Q: The target is RlpA, a probable endolytic peptidoglycan transglycosylase from bacteria: MIKHASKLLPFLLLALFASGCSSSSSKNPTAATDSYYQTGIASWYGGEYHGQPTASGEIFNKNAMTAAHRDLPFDTWIQVYNLENGYKIRVRINDRGPFVEGRIIDLSERAAEELGMKIAGLAQVGIEIVSGP

The starting design is an 87-residue minibinder: DINKYNFMPILKPLYEAFLKIKEEGGDKELLKLVEEEVNGFIERYEKQYEKLKDSEDEFDKLGAKYIKKIIKFLYSFRKKVRKEIAQ

Backbone model:
């Protein structure tokens, strides 16, 4: 029996949307010496979601330092490194997603501003787990 | 209708997955996984609603308004999933 219902959504979506092609594993061990937990593309939430509940039930605040991730437990703290500009931030996971190939994290608007990627909309990032719930 | 509202991105993919499972013959193991996800959302959102419903904080009031509407949607969604399982 699966005890982590919030972890089922990525598997369910992956199985259904990947049924017609070979989807590679989303596990991205870095070959780099930095030992990132994961690397990939970050994006951020539009302000239209402000006030709506996240997957955790917490209400999304565009001004809080939070993010969505497919697999990490809610309330995990991670450090996000913008590999394009050298900035780094800390965010807490409170939501699930993104469900787009290649994207590994969706930041709050405030987090995207502090990571220096809000205007570009996307950034290549590395993430490192800082602490669990 | 799910397209009438700008729901958080998390719920639309789940509902679309349900529709695809139904279209592809209604695999009951997959439908039970969808029901389990919907139940998890209902549980978490009802707990959050109880925390917010009597708050005087304006952000909490906004959240309570949204979450109440989404809970209604989730109950309707669960009913549809259960109907497909019962077939």
């Amino acid at each position: 029996m699966i005890k982590h219902a919030s972890k089922l959504l990525p598997f369910l979506l992956l199985a259904l949307f990947a049924s017609g092609c070979s989807s590679s594993s989303s596990k991205n061990p870095t070959a780099a010496t930095d030992s990132y937990y994961q690397t990939g593309i970050a994006s951020w939430y539009g302000g239209e979601y402000h006030g709506q509940p996240t997957a955790s039930g917490e209400i999304f605040n565009k001004n809080a330092m939070t993010a969505a991730h497919r697999d990490l437990p809610f309330d995990t703290w991670i450090q996000v490194y913008n590999l394009e500009n050298g900035y780094k931030i800390r965010v807490r996971i409170n939501d699930r997603g993104p469900f787009v190939e290649g994207r590994i994290i969706d930041l709050s608007e405030r987090a995207a501003e502090e990571l220096g990627m809000k205007i570009a909309g996307l950034a290549q990032v590395g993430i490192e787990i800082v602490s669990g719930p | 209708d799910i397209n009438k509202y700008n729901f958080m991105p998390i719920l639309k993919p789940l509902y679309e997955a349900f529709l695809k499972i139904k279209e592809e013959g209604g695999d009951k193991e997959l439908l039970k996984l969808v029901e389990e996800e919907v139940n998890g959302f209902i549980e978490r959102y009802e707990k959050q609603y109880e925390k917010l419903k009597d708050s005087e904080d304006e952000f909490d009031k906004l959240g309570a308004k949204y979450i109440k509407k989404i809970i209604k949607f989730l109950y309707s969604f669960r009913k549809k999933v259960r109907k497909e399982i019962a077939q």

How does it sit on the target?

A: All structures and binding outcomes here are computed, not measured. The binder's second and third helices lie against target residues H50 to N61, and its loop residues N6 and M8 meet target Q52. Its first helix reaches target F99 and, with the second, covers a leucine-rich stretch from target L8 to L16.

Q: That design is our incumbent, the best so far, on which variants are built. How would binding shift with I10E/Q48D? Binder I10 touches target L9 and F99, and binder Q48 touches target G57 and I59.

A: It would likely weaken greatly, and no reliable pose emerges. Placing carboxylates against nonpolar groups may be costly, though either edit could be responsible.

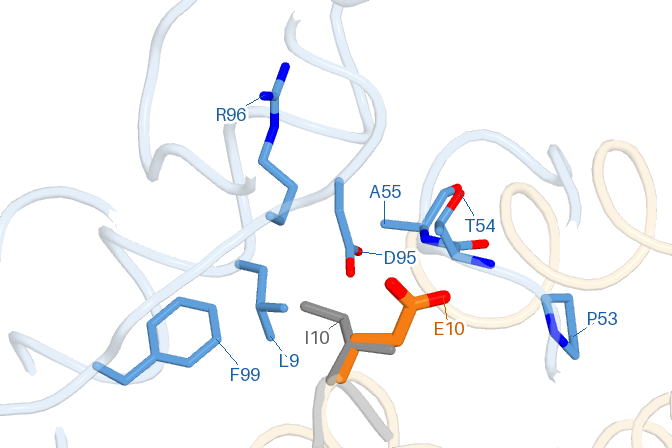
I10E is overlaid on the earlier pose, with the old side chain gray, the new one orange, and target residues including L9, R96 and F99 blue. Only one of the repeated predictions is pictured each time, with dashes for its possible hydrogen bonds; the description keeps to bonds found in a majority of the models.

Q: Explain what L33V/Y45K does. Binder L33 grazes target L8, while binder Y45 rests on target P53 and G57 and hydrogen-bonds to the T54 backbone.

A: It severely impairs predicted binding and leaves the placement uncertain. Losing the well-connected tyrosine is the likelier cause, but the edits are not separated.

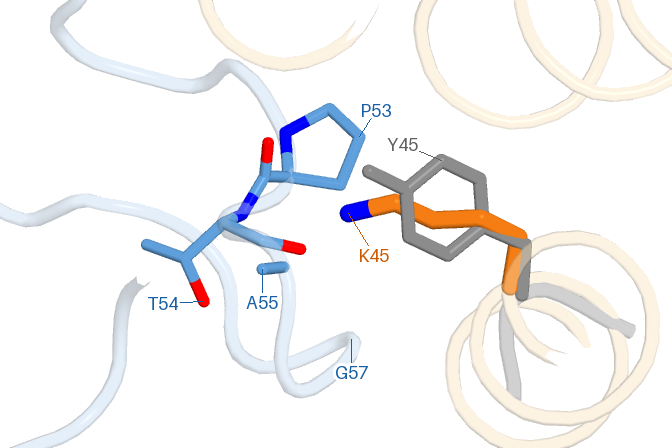
Y45K is overlaid on the earlier pose near target P53, T54 and G57.

Q: Does L62Q raise, lower or preserve binding? Binder L62, in the third helix, lies against target G51.

A: It is predicted to lower it. Glutamine finds no lasting contact, and the pose shifts, costing first-helix contacts with target L9, L13 and L16. A nonpolar side chain probably covers the glycine better.

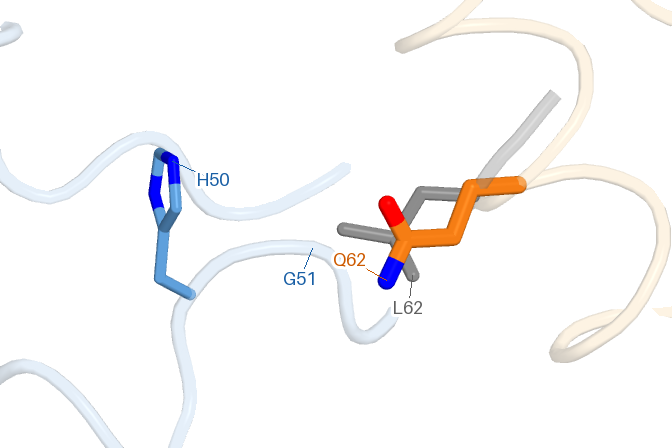
L62Q is shown with target H50 and G51.

Q: Judge F59I/K83R: does binding drop? Binder F59 touches target H50, G51, I59 and N61, while binder K83 has no regular partner.

A: Yes, predicted binding drops sharply. Isoleucine keeps those contacts except target G51, binder Q48 loses target I59, and the arginine stays unengaged. The broad ring may fill this patch better, though K83R cannot be excluded.

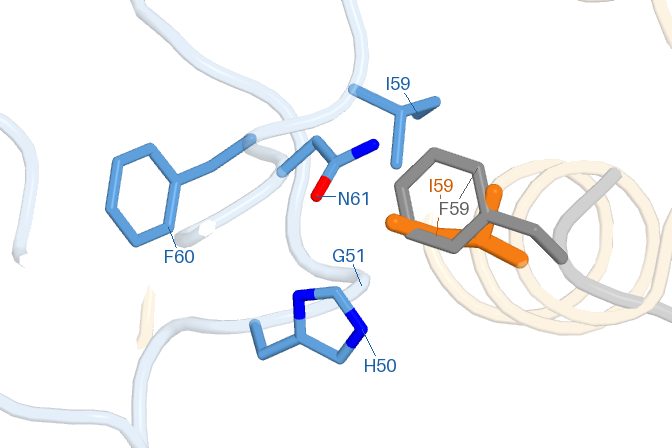
F59I is shown with target H50, G51, I59 and N61.

Q: How would binding shift with L62K, replacing the leucine over target G51?

A: It would likely weaken. Lysine only brushes target H50 and G51. The binder shifts, gaining contacts with target F74 and P53 but losing some along its first helix. Again, a polar end seems a poor substitute for leucine.

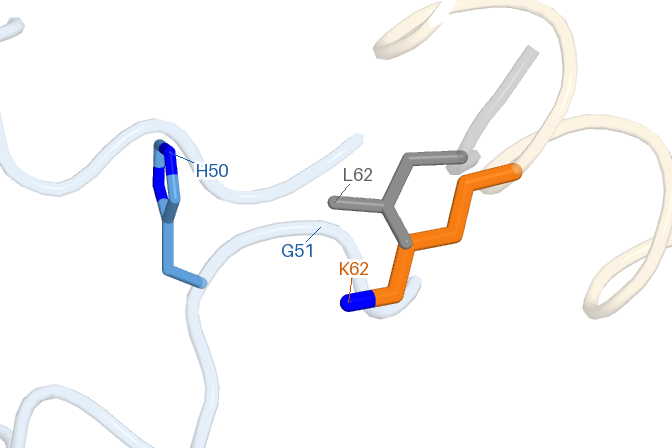
L62K appears beside target H50 and G51.

Q: What does R44K/Y45F do? Binder R44 touches target S56 and hydrogen-bonds to the A55 backbone, as binder Y45 does to target T54.

A: It greatly impairs modelled binding. Lysine keeps arginine's contacts and adds target G57. Phenylalanine still packs but lacks the hydrogen bond, and binder E36 and E37 lose target L8. The missing hydroxyl is a plausible cause, though not isolated.

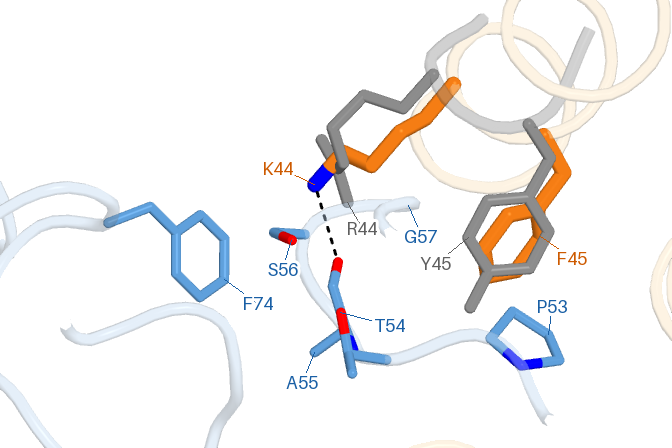
R44K/Y45F is shown along target P53 to G57.

Q: Indicate how N6S/P9L affects binding. Binder N6 makes a backbone hydrogen bond to target Q52, and binder P9 has no stable contact.

A: It lowers it substantially in the prediction. Serine merely skims target Y49 and Q52, leucine finds no partner, and the pose moves. The lost bond or the loss of proline's rigidity might unsettle the entry to the first helix.

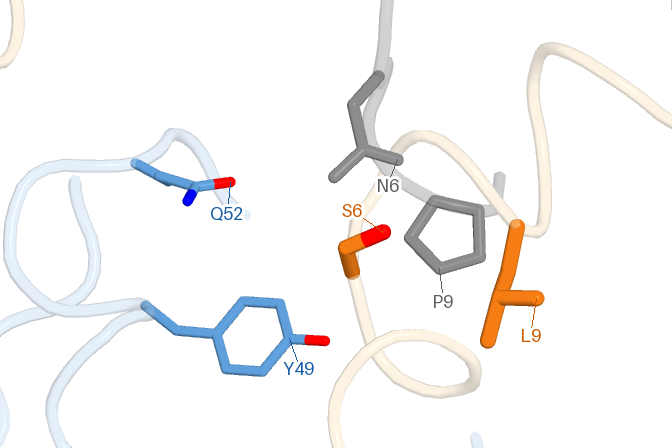
N6S/P9L is shown near target Y49 and Q52, with the old binder overlaid on the new pose.

Q: Does binding drop with F41D/L52I? In the second helix, binder F41 covers target A55 and binder L52 meets target I59.

A: Yes, it is expected to drop steeply, with no dependable pose. Aspartate probably suits alanine's methyl group poorly, and isoleucine's different branching may contribute.

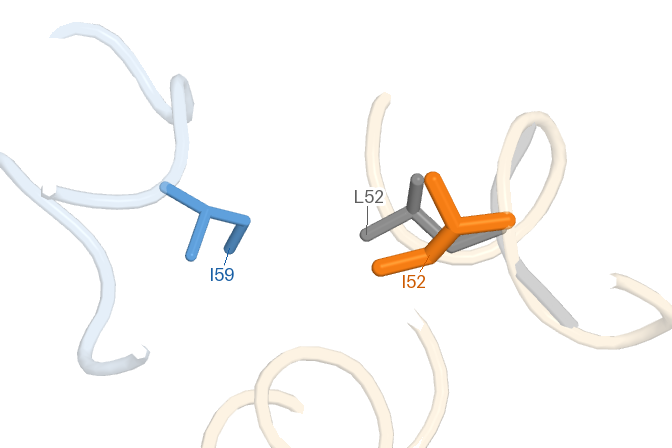
L52I appears beside target I59.

Q: How would binding shift with F41W alone, enlarging the ring on target A55?

A: It would likely weaken greatly. Tryptophan still reaches target A55, but the binder shifts and loses contacts with target L9, L13 and L16. The ring may be too bulky for the original fit.

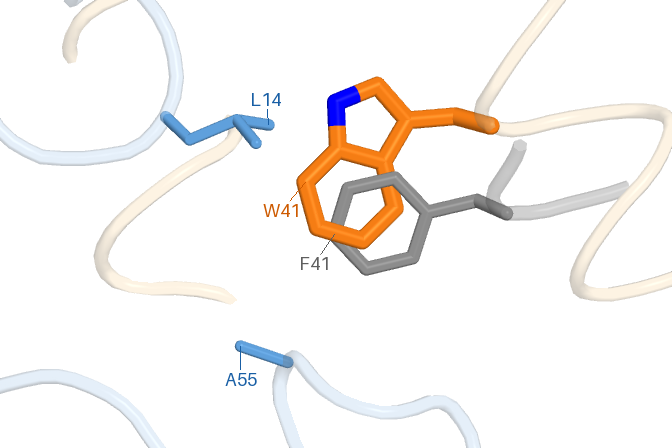
F41W is shown with target L14 and A55.

Q: Explain the effect of E36M/G63W. Binder E36 touches target L8, and binder G63 lies just within reach of target G51 and I59.

A: Predicted binding is badly impaired, and no clear pose forms. Tryptophan probably cannot fit where the third helix approaches so closely, although E36M may share the blame.

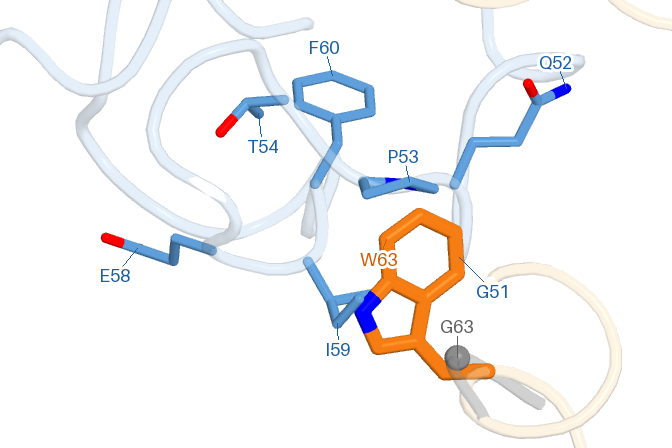
G63W is overlaid on the earlier pose near target G51, P53 and I59.

Q: Does P13F raise, lower or preserve binding? Binder P13, in the first helix, touches target L13.

A: It raises predicted binding, and this variant becomes the incumbent. Phenylalanine settles against target F99, binder Y45 gains a hydrogen bond to the target P53 backbone, and binder L62 reaches target H50. Aromatic packing and removing a proline from the helix could both help.

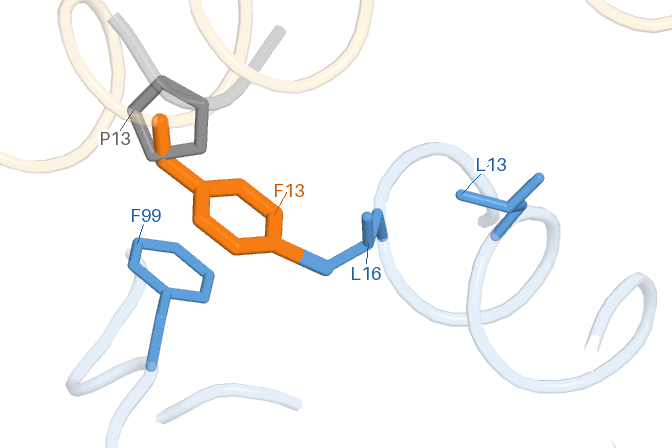
P13F is shown with target L13, L16 and F99.

Q: Judge I10S/A17Q: does binding drop? Binder I10 now touches target A55, R96 and F99, and binder A17 touches target F17.

A: No, it is predicted to climb, and both edits carry forward. Serine stays against target R96, glutamine grazes target L8, and a shifted pose brings binder L33 onto target L13. A small polar residue may suit the arginine's surroundings, but neither edit can be credited alone.

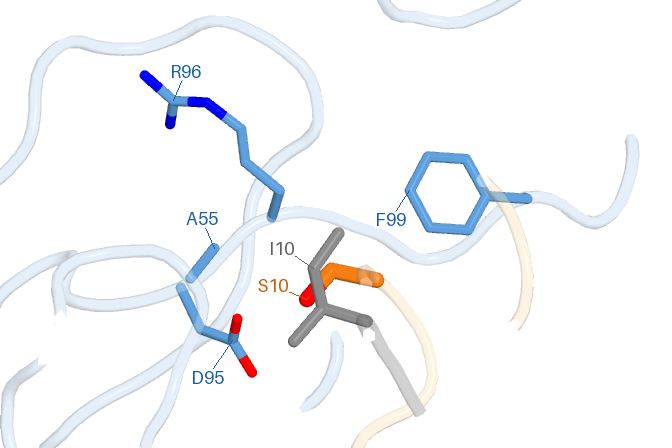
I10S is shown with target A55, D95, R96 and F99.

Q: How would binding shift with F41Y/L62K, at the residues covering target A55 and G51?

A: It would likely weaken. Tyrosine keeps target A55, but lysine holds no contact, and binder Y66 loses target G51. This fits the earlier L62K result, leaving the tyrosine's effect unclear.

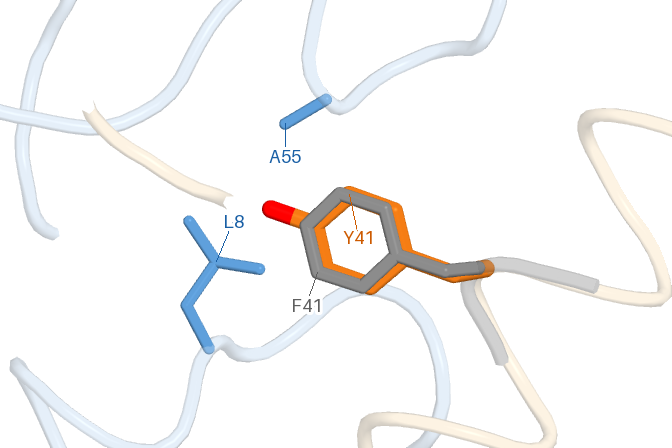
F41Y appears with target L8 and A55.

Q: What does Y66A/I67L do? Binder Y66 lies on target G51 and Q52, and binder I67 on target P53 and I59.

A: It enhances computed binding, giving a new incumbent. Alanine only skims the target, leucine keeps isoleucine's partners, and binder N6 trades its hydrogen bond with target Q52 for one to the E48 backbone. Less bulk might let the helix sit better, but the contacts do not clearly explain the gain.

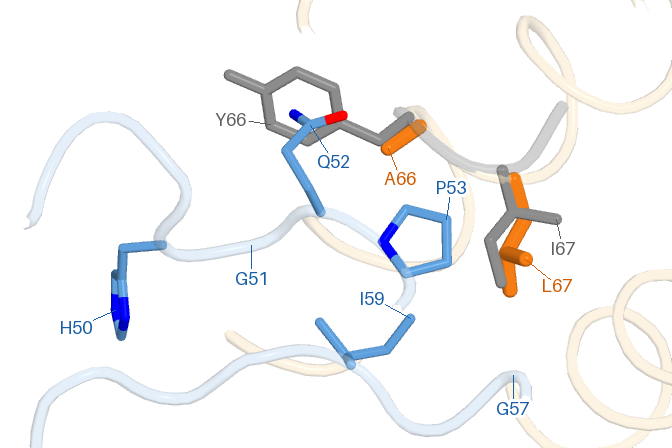
Y66A/I67L is shown with target G51, Q52, P53 and I59.

Q: Indicate what Y45R does to binding. Binder Y45 now packs against target P53, T54 and G57, hydrogen-bonding to the P53 and T54 backbones.

A: It lowers predicted binding greatly. Arginine retains only the packing on target P53 and the bond to T54. A flexible chain apparently cannot replace a flat ring with a fixed hydroxyl.

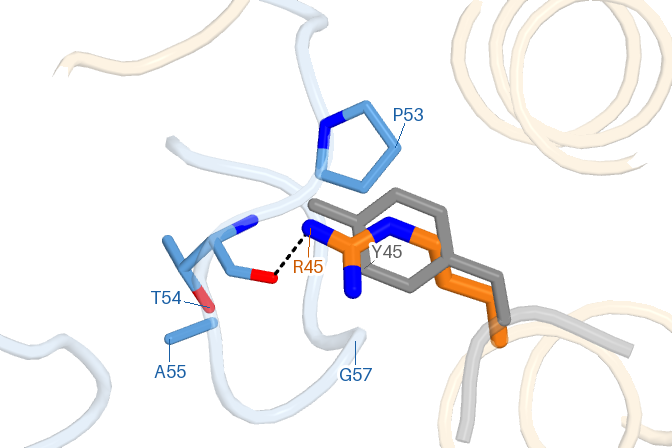
Y45R is shown with target P53, T54 and G57.

Q: Does binding drop with P9I/F59N? Binder P9 now touches target Y49, and binder F59 touches target H50, I59 and N61.

A: Yes, modelled binding falls steeply. Isoleucine meets target F99 instead, asparagine disengages, and binder M8 and L62 lose target F60 and G51, respectively. Losing the ring probably hurts, as may losing the proline.

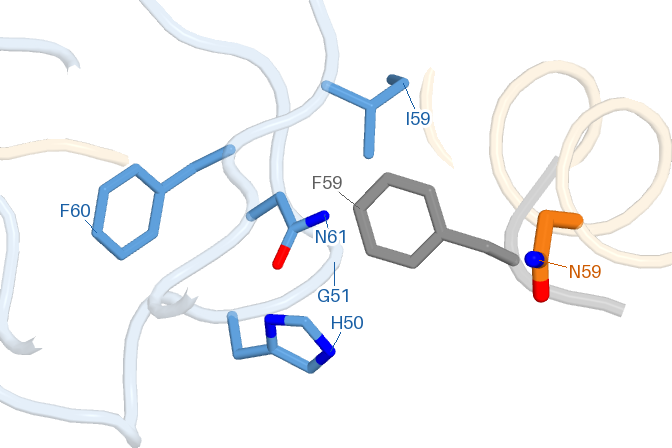
F59N appears with target H50, I59 and N61.

Q: How would binding shift with V34F? Binder V34, in the second helix, scarcely reaches target L12.

A: It would probably not shift, so the incumbent stays. Phenylalanine makes no lasting contact, and binder S10 loses target F99. This position seems peripheral to the interface.

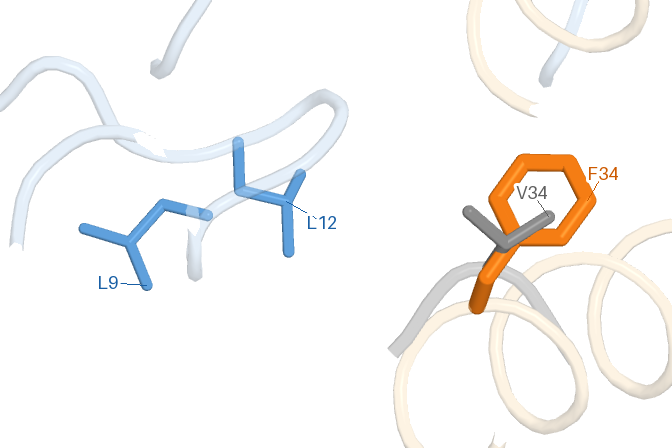
V34F is shown with target L9 and L12.

Q: Explain what F13E/G63A does. Binder F13 lies against target F11 and F99, while binder G63 brushes target G51 and I59.

A: It strongly impairs predicted binding. Glutamate keeps target F99 but loses F11. Alanine and binder Q48 meet target I59, while binder L62 loses target G51. A charge among aromatic rings, crowding by the added methyl, or both could be responsible.

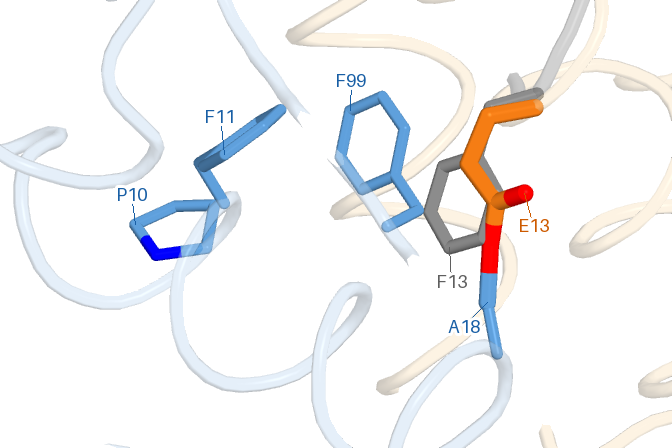
F13E is shown with target F11 and F99.

Q: Which design comes out best overall?

A: The one carrying I10S/P13F/A17Q/Y66A/I67L, predicted to bind far better than the start, with a confidently modelled interface: DINKYNFMPSLKFLYEQFLKIKEEGGDKELLKLVEEEVNGFIERYEKQYEKLKDSEDEFDKLGAKALKKIIKFLYSFRKKVRKEIAQ

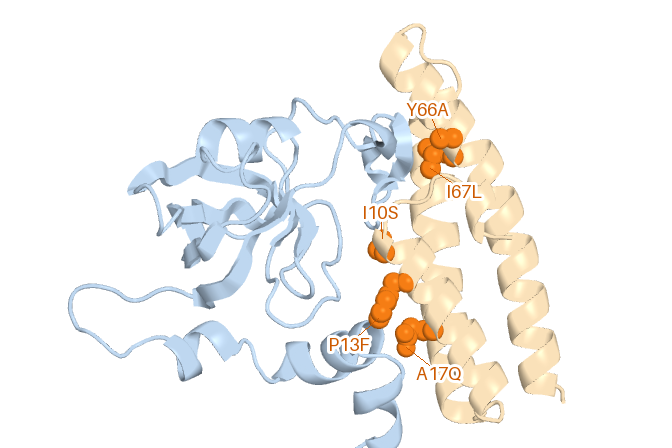
The final complex shows the target in pale blue and the binder in pale orange, with side chains changed from the start as orange spheres.

Q: What does this target want from a binder?

A: The predictions favor close, largely nonpolar cover of target H50 to N61, anchored by hydrogen bonds from binder Y45 and R44 to its backbone. Single edits support tyrosine over arginine at binder position 45, phenylalanine over tryptophan at 41, and leucine over polar residues at 62. They also favor phenylalanine at 13, which ends up against target F11 and F99. Binder M8, L52, L67 and I70 supply further packing.

Paired edits suggest, less firmly, keeping binder P9, the F59 ring and the tiny G63, and they show that small residues are acceptable at 10 and 66. The predictions disfavor putting charges on the nonpolar contacts, removing the binder's Y45 hydroxyl, and adding bulk where its helices already lie close to the target.